The binder covers a largely helical surface of a DUF2218 domain-containing protein from Rhodobacterales, where histidines and charged side chains accompany a hydrophobic patch. The binder is an antibody Fv. All structures and binding effects described here come from computation, not from experiment.

Target sequence: MPLIKGYYATENASKYMQQLCKHFGHKIEVSCDTENGWAAFEMGTAHMTATDTGLSLTCEVQDPAAIPAVHNVIDRHLETFAFRETVKTMEWTLE

Starting design: VH: QVQLVQSGAEVKKPGASVKVSCKAFGYTSTKDDMHWVRQAPGQGLEWVGWIDIYEGYTNYAQKFQGRVTMTRDTSISTAYMELSRLRSDDTAVYYCARVSFKRQVFDIWGQGTMVTVSS VL: DIQMTQSPSSVSASVGDRVTIACRASESIYYFLNWYQQRPGKAPQLLIYAASYLQSGVPSRFSGSGSGTDFTLTINSLQPEDFATYYCQQLRGSPYTFGGGTKLEIK

Predicted starting complex, target first:
């Protein structure tokens, strides 16, 4: 089963993770504190970890055709929240 | 099955504003987002921006920042794009396009609204 | 902004031909690329998403490939209804820019 990994280098990882979870919580089931969070997207649950250097995301996705949806939904909203950053989207890898 | 129906053609003078509507029919989801894309006559497609239907926050292409306002009224399943201080190079067909929360692709497009700006 | 360059800008071909259209991004967009078909006077229609996945209802004669910066759309055995303009669009980052289009004309 494909495992999507994303990483976003920032000193504000916890802030952005919490903003993402707050937003998605209007649409799906989420849980979030200052260091860890998850959002239960239909295509797979995204798990996030925030440190003082960056935001890590993993998502196991059963259907490979749904992989772009995970990337797009995260990056589009991160772009909105991280408006002060020079780089506003994650670095993605697939395992 | 979602269908997007846009308001009719508009003719405007330079300096005026235009407000285009895009009404969704079928399954209406506040989880979805609405994007706007325009196409000048004989030209390619140009992305204008998007609006989150649930919370109403927006993201505009820098070119339109300060002149475009995207809004929605969830009670009537309608999104709006208003473009102000029109000039002749704003003449284009304006499309709304749904991006579903689940699939994150531009899968449903409105029929387009021709906006003509002539002096 | 990420620039999307399509080539060729137009191509003449006959029914039954195989046509390949190229799209190049100014920086890596991974596989976050859609292809659209637009017939004259109509809204664009999604053909392919994520570089290579066919949208529901799209004939299997359409295929997409590529990742990173170089992408192709291939149409095998052209049909009369395939004469249209084709656009790529990157979804890596805002603004979600389109290529300049490729007009496919009957020879």
């Amino acid at each position: 089963m494909p495992l999507i990994k994303g990483y976003y280098a920032t000193e504000n990882a916890s802030k952005y993770m919490q903003q993402l979870c707050k937003h998605f919580g209007h649409k799906i089931e989420v849980s979030c504190d200052t260091e860890n969070g998850w959002a239960a997207f239909e295509m797979g649950t995204a798990h996030m970890t925030a440190t003082d250097t960056g935001l890590s995301l993993t998502c196991e996705v059963q259907d490979p055709a749904a992989i772009p949806a995970v990337h797009n939904v995260i990056d589009r909203h991160l772009e909105t929240f991280a408006f002060r950053e020079t780089v506003k989207t994650m670095e993605w890898t697939l395992e | 099955q979602v269908q997007l129906v846009q308001s009719g053609a508009e003719v405007k003078k330079p300096g005026a504003s235009v407000k285009v509507s895009c009404k969704a029919f079928g399954y209406t989801s506040t989880k979805d987002d609405m994007h706007w894309v325009r196409q000048a006559p004989g030209q390619g497609l140009e992305w204008v921006g998007w609006i989150d239907i649930y919370e109403g926050y927006t993201n505009y292409a820098q070119k339109f920042q300060g002149r475009v306002t995207m809004t929605r009224d969830t009670s009537i399943s309608t999104a709006y794009m208003e473009l102000s201080r029109l000039r002749s190079d704003d003449t284009a067909v304006y499309y709304c396009a749904r991006v579903s929360f689940k699939r994150q692709v531009f899968d449903i497009w409105g029929q387009g609204t021709m906006v003509t700006v002539s002096s | 902004d990420i620039q999307m360059t399509q080539s060729p800008s137009s191509v003449s071909a006959s029914v039954g031909d195989r046509v390949t259209i190229a799209c190049r991004a100014s920086e890596s967009i991974y596989y976050f690329l859609n292809w659209y078909q637009q017939r004259p006077g109509k809204a664009p229609q999604l053909l392919i998403y994520a570089a290579s996945y066919l949208q529901s209802g799209v004939p299997s004669r359409f295929s997409g490939s590529g990742s990173g910066t170089d992408f192709t759309l291939t149409i095998n055995s052209l049909q009369p209804e395939d004469f249209a303009t084709y656009y790529c669009q990157q979804l890596r980052g805002s603004p979600y820019t389109f290529g300049g289009g490729t007009k496919l004309e009957i020879k």

Binder residues carry the prefix H: (heavy chain) or L: (light chain), and target residues have none. Numbering runs sequentially along each chain rather than following an antibody scheme. Each candidate is built from the running best, initially the starting design.

## Candidate 1

The H:V99A + L:G93A variant is predicted to be a much weaker binder than the running best. Originally, H:Val99 only grazes Arg76 and L:Gly93 only grazes Glu79. The variant cannot be placed reliably on the target, and such marginal contacts do not explain the loss; a change in loop shape is one possibility. Neither mutation is kept.

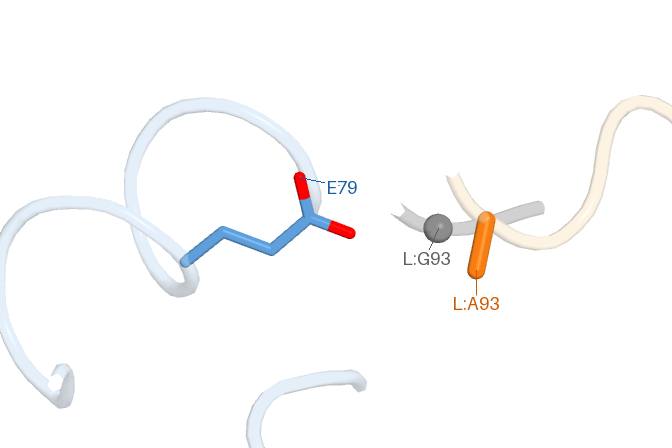
L:G93A beside Glu79, with the old side chain in gray, the new one in orange and the target residue in blue. Each close-up shows one of several predicted models, with close polar atoms joined by dashes; the text counts only contacts that most of the models share.

## Candidate 2

With H:E55D + H:R103S + L:L91N + L:S94A, computed affinity falls sharply. H:Asp55 keeps the hydrogen bond to His23 but loses contact with His26, plausibly because aspartate is shorter than glutamate. The backbone hydrogen bond from L:Ser94 to Glu79 also disappears, while the other mutated positions remain peripheral. No mutation can be blamed individually, and all are discarded.

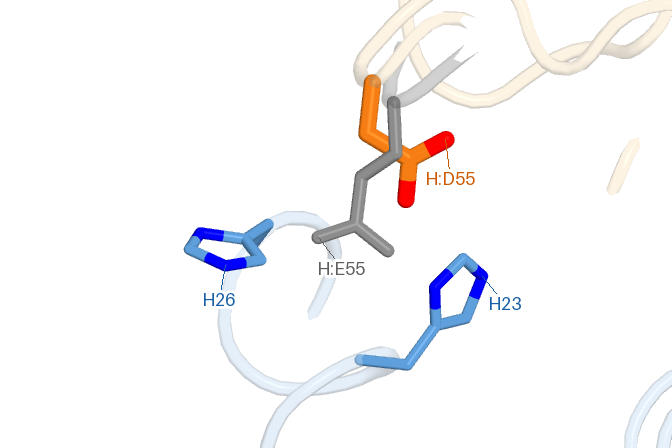
H:E55D with target residues His23 and His26.

## Candidate 3

By the model's reckoning, H:N59Y + H:K102R + L:Y30H + L:Y31I binds about as well as the running best. H:Arg102 preserves the positive charge and the salt bridge to Glu42. New packing of H:Tyr59 against Glu79 may offset the loss of the L:Tyr30 hydrogen bond to Glu91 and the L:Tyr31 contact with Ile67. The starting design is retained.

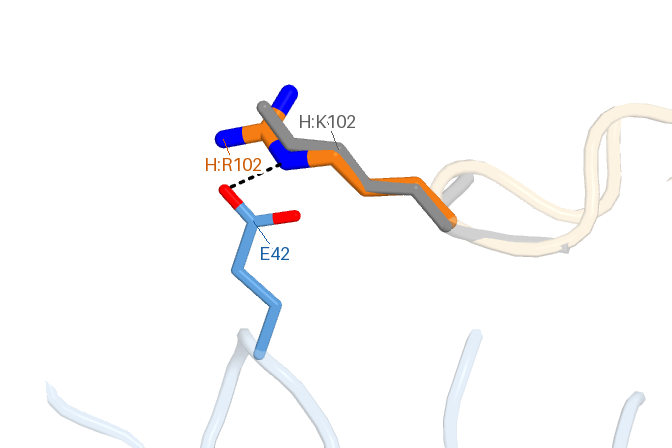
H:K102R beside target residue Glu42.

## Candidate 4

The affinity of H:D33N + H:Y57F + L:L91I + L:Y96W is estimated to be lower than that of the running best. Neutral H:Asn33 gives up the salt bridges to Lys27 and Arg76. H:Phe57, lacking a hydroxyl, loses the hydrogen bonds to His23 and His77, although it still lies against His23 and Phe81.

L:Trp96 contacts Asn72 in place of Arg76 and Glu79, and L:Ile91 gains a backbone hydrogen bond to Asn72. The polar losses may together outweigh the gains, and the candidate is set aside.

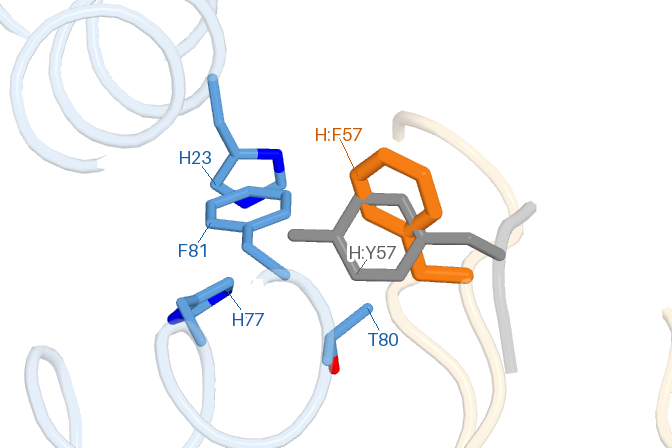
H:Y57F among target residues His23, His77, Thr80 and Phe81.

## Candidate 5

The H:F101W + L:L91N variant shows greatly reduced binding in the model. H:Phe101 normally sits among Phe24, Ile28, Phe41, Val73 and Lys27, a mostly hydrophobic site, whereas L:Leu91 scarcely reaches Asn72. The larger indole may not fit, but no dependable bound structure emerges to support that reading. The running best is unchanged.

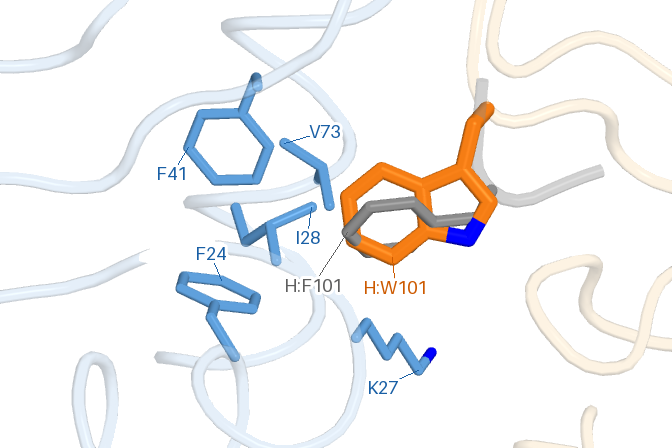
H:F101W with target residues Phe24, Lys27, Ile28, Phe41 and Val73.

## Candidate 6

Following H:Y57G + L:Y30R, the binder is expected to hold the target far less tightly. Glycine removes the ring that covers His23, His77, Thr80 and Phe81, along with its hydrogen bonds. L:Arg30 exchanges the Glu91 contact for packing against Trp92 and a hydrogen bond to its backbone, which apparently cannot compensate. Both mutations are dropped.

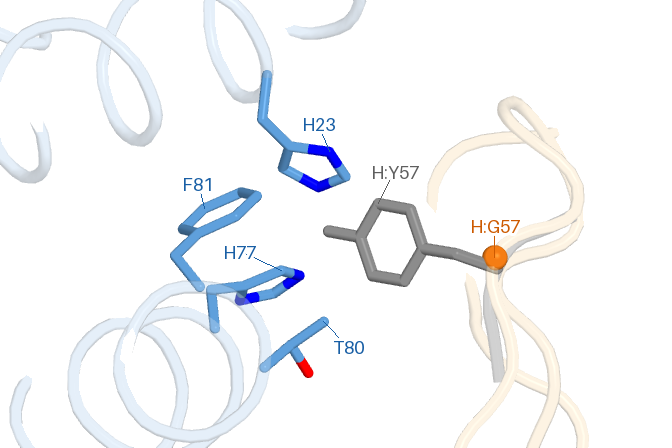
H:Y57G with target residues His23, His77, Thr80 and Phe81.

## Candidate 7

Built from the running best, the L:S94A + L:Y96P variant is predicted to be the stronger binder. Both positions lose their hydrogen bonds to Glu79, and L:Pro96 also gives up packing against Arg76. Elsewhere, H:Trp50 gains contact with His77, H:Asp52 packs against His23 and L:Tyr31 bonds to the Pro64 backbone, while light-chain contacts with Asp75, Glu91 and Trp92 are lost.

The local contacts do not explain the improvement; proline may reshape CDR-L3 and let the Fv settle differently. This candidate becomes the running best.

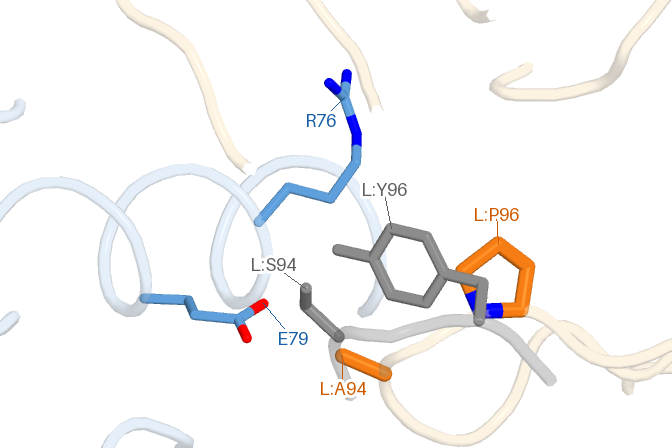
L:S94A + L:Y96P near target residues Arg76 and Glu79.

## Candidate 8

With H:D33R + H:H35D + H:N59H + L:L91H, modelled affinity drops far below that of the running best, and the binding geometry becomes uncertain. H:D33R reverses a charge that pairs with Lys27 and Arg76, so repulsion is a plausible cause. The other mutations could disturb packing against Glu79 (H:Asn59) and against Pro68 and Asn72 (L:Leu91); H:His35 is only marginally in contact. None is carried forward.

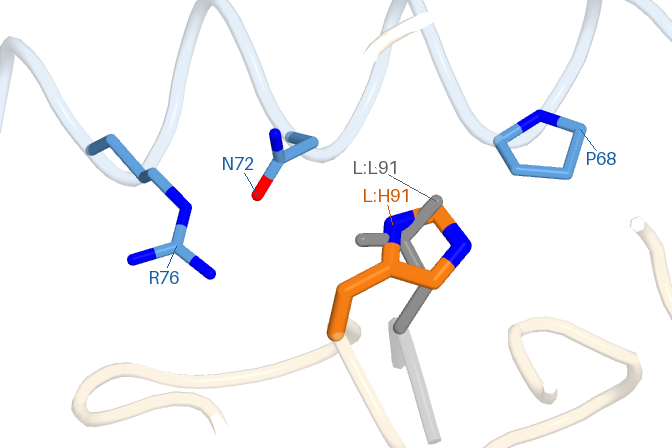
L:L91H with target residues Pro68, Asn72 and Arg76.

## Candidate 9

The model rates H:N59H + H:F101Y + L:Y31M + L:L91Y a much weaker binder than the running best. H:F101Y adds a hydroxyl at the hydrophobic patch, where burial could be costly. L:Y31M removes the group that bonds to the Pro64 backbone, and L:L91Y adds bulk near Pro68 and Asn72. Without a credible complex these explanations remain tentative, and the running best stands.

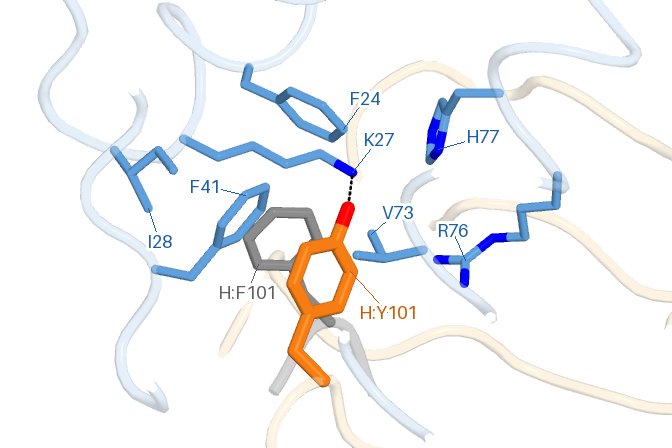
H:F101Y with target residues including Phe24, Lys27, Ile28, Phe41 and Val73.

## Candidate 10

The affinity of H:D52E + L:F32N is estimated to exceed that of the running best. The longer H:Glu52 retains the Lys27 salt bridge and packing against His23, though not the hydrogen bond to that histidine. L:Asn32 leaves Ile67 and His71, stays against Pro68 and gains a hydrogen bond to Asn72, as does the H:Gln104 backbone.

A small amide may suit this partly polar stretch of helix, but the effects of the mutations are not separated. Both are carried forward.

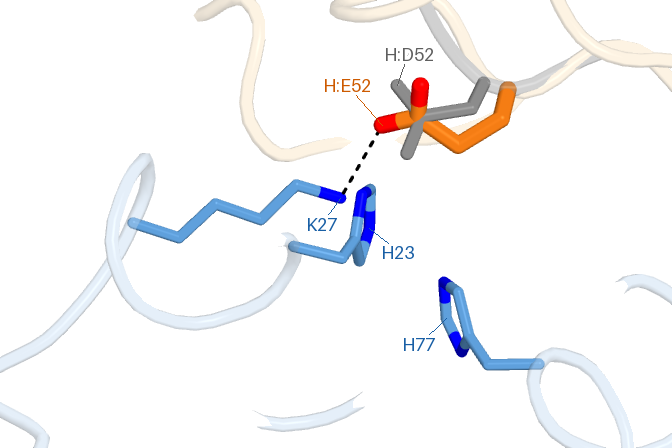
H:D52E with target residues His23, Lys27 and His77.

## Candidate 11

The H:Y54K + H:G56D variant shows much poorer predicted binding. H:Lys54 still rests on His26 but lacks the tyrosine's hydrogen bond, and position 56 makes no lasting contact before or after. Nearby, H:Glu55 loses its bond to His23 and H:Tyr57 leaves Phe81, suggesting that CDR-H2 shifts, perhaps because it depends on the flexibility of glycine. The pair is not adopted.

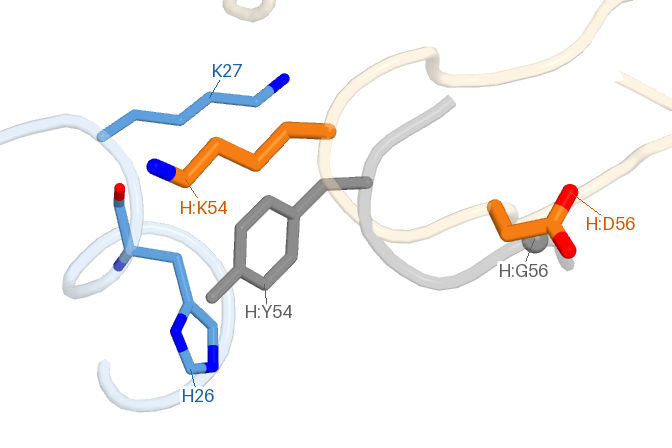
H:Y54K + H:G56D near target residues His26 and Lys27.

## Candidate 12

After H:E55Y + L:L91N, the Fv is expected to bind much less tightly. H:Tyr55 remains against His23 and His26 but does not reproduce the carboxylate's hydrogen bond to His23. L:Asn91 moves its backbone hydrogen bond from Arg76 to Asn72, which loses its bonds to H:Gln104 and L:Asn32. Either rearrangement could be responsible, and neither mutation is kept.

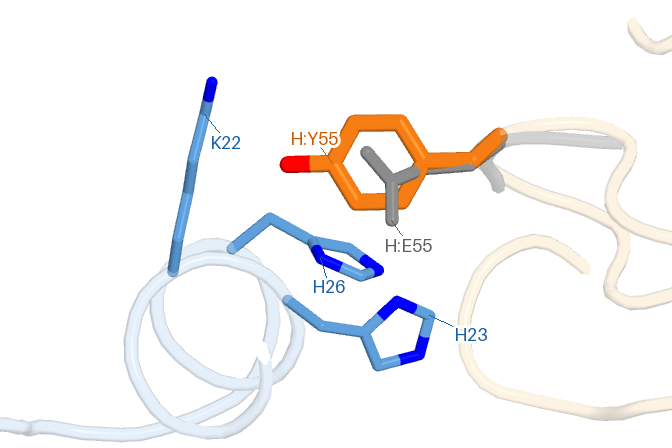
H:E55Y with target residues Lys22, His23 and His26.

## Candidate 13

Compared with the running best, H:Y54K + L:Y31S is predicted to be the weaker binder. H:Lys54 stays against His26 and here bonds to its backbone, while the small L:Ser31 loses the tyrosine's packing against Ile67 and Pro68. As in candidate 11, H:Glu55 loses its His23 bond and H:Tyr57 its Phe81 contact, which hints that the shared lysine unsettles its neighbours. The candidate is discarded.

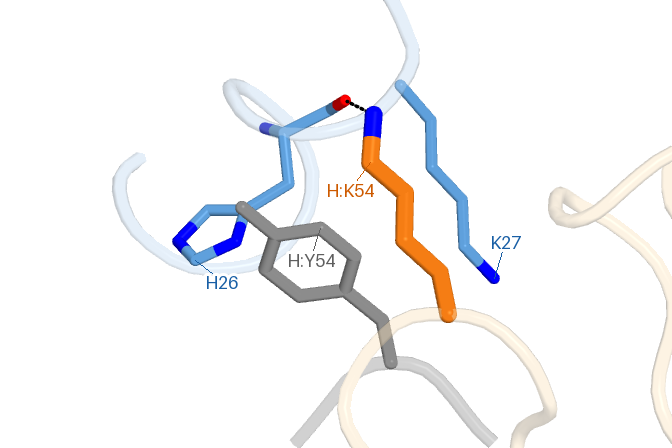
H:Y54K beside target residues His26 and Lys27.

## Candidate 14

With H:Y57F + H:F101L + L:Y30P + L:A94S, computed affinity rises above that of the running best. H:Phe57 keeps His23, Thr80 and Phe81 covered without a hydrogen bond. H:Leu101 retains Phe24, Lys27 and Phe41 but no longer reaches Ile28 or Val73. L:Pro30 gives up contacts with His71 and Trp92, and the restored L:Ser94 remains peripheral.

Elsewhere, L:Arg92 gains a hydrogen bond to His71 but loses its Asp75 salt bridge, and the H:Gln104 side chain bonds to Asn72 in place of its own backbone and L:Asn32. These exchanges do not clearly account for the gain. The whole set is carried forward.

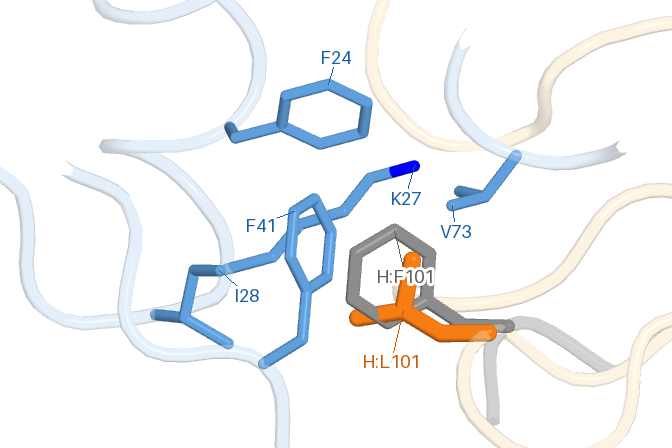
H:F101L with target residues Phe24, Lys27, Ile28, Phe41 and Val73.

## Candidate 15

By the model's estimate, H:W50R + H:E52N + H:Q104R + L:S94Y binds far more weakly than the running best, and its placement is unresolved. Arginine replaces a tryptophan that lies against Arg76, and H:E52N removes the acidic partner of Lys27. H:Q104R puts a longer, charged side chain where glutamine fits against Ala69, Asn72 and Val73. Repulsion and crowding are both plausible, and the mutations are dropped.

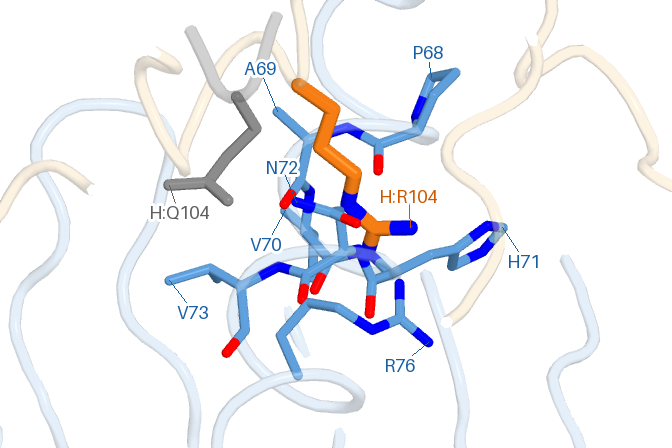
H:Q104R, with the variant superimposed on the earlier design's pose, near target residues including Ala69, Asn72, Val73 and Arg76.

## Candidate 16

The estimated affinity of H:D33L + H:W50N + L:N32Q + L:Y53I is far lower than that of the running best. The mutations remove aromatic rings that contact Arg76 (H:Trp50) and Ala65 (L:Tyr53), lengthen the amide beside Pro68 and eliminate a negative charge near Lys27. No trustworthy complex is obtained, so the cause stays open. The running best is retained.

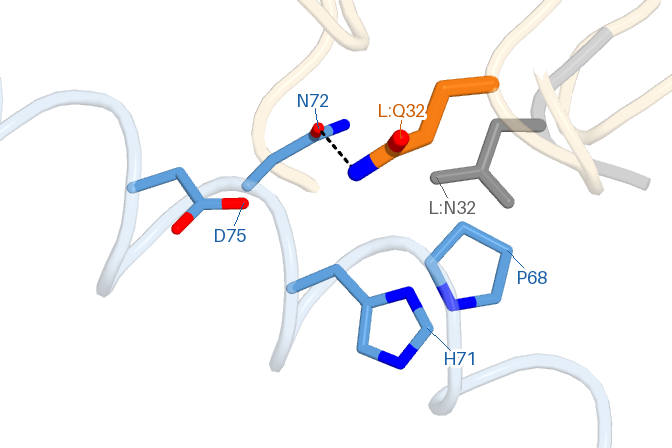
L:N32Q with target residues Pro68, His71, Asn72 and Asp75.

## Final design and interface preferences

Candidate 14 is the best design overall and is predicted to bind far better than the starting design, from which it differs by H:D52E + H:Y57F + H:F101L + L:Y30P + L:F32N + L:Y96P.

Final sequence: VH: QVQLVQSGAEVKKPGASVKVSCKAFGYTSTKDDMHWVRQAPGQGLEWVGWIEIYEGFTNYAQKFQGRVTMTRDTSISTAYMELSRLRSDDTAVYYCARVSLKRQVFDIWGQGTMVTVSS VL: DIQMTQSPSSVSASVGDRVTIACRASESIPYNLNWYQQRPGKAPQLLIYAASYLQSGVPSRFSGSGSGTDFTLTINSLQPEDFATYYCQQLRGSPPTFGGGTKLEIK

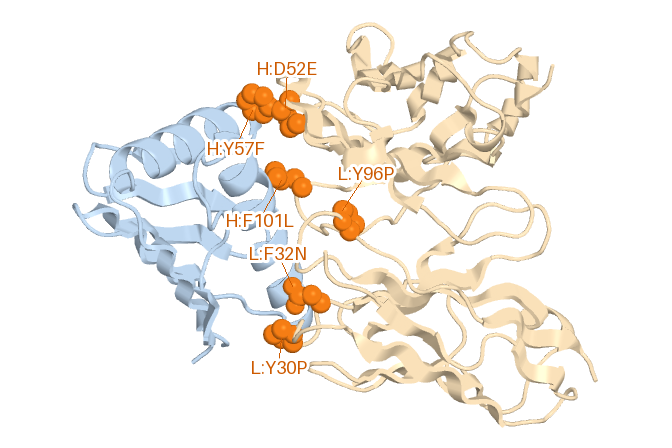
The final complex, with the target in pale blue, the binder in pale orange and side chains that differ from the start as orange spheres.

Because mutations are always tested in groups, preferences at single positions are inferences. In CDR-H2, the predictions favor acidic and aromatic side chains: H:Glu52 paired with Lys27, H:Glu55 bonded to His23 and His26, H:Tyr54 against His26, H:Trp50 against Arg76, and a ring at H:57, with no need for a hydroxyl, over His23, Thr80 and Phe81. In CDR-H3, they favor leucine or phenylalanine at H:101 against Phe24 and Phe41, a positive charge at H:102 for Glu42, and H:Gln104 at Asn72. In the light chain, L:Tyr31, L:Asn32, L:Ala50 and L:Tyr53 cover the helix from Pro64 to Pro68, L:Arg92 bonds to His71 and Arg76, and prolines at L:30 and L:96 are accommodated without lasting target contact.

The predictions disfavor combinations that put arginine at H:33 or H:50 near Lys27 and Arg76, remove the rings at H:50, H:54 or H:57, replace H:Glu55, or enlarge H:101 to tyrosine or tryptophan. They also favor leaving H:Asp33, H:Gly56, H:Val99, L:Leu91 and L:Gly93 in place, since every candidate that alters one is predicted to bind more weakly, even where the residue has little direct contact with the target.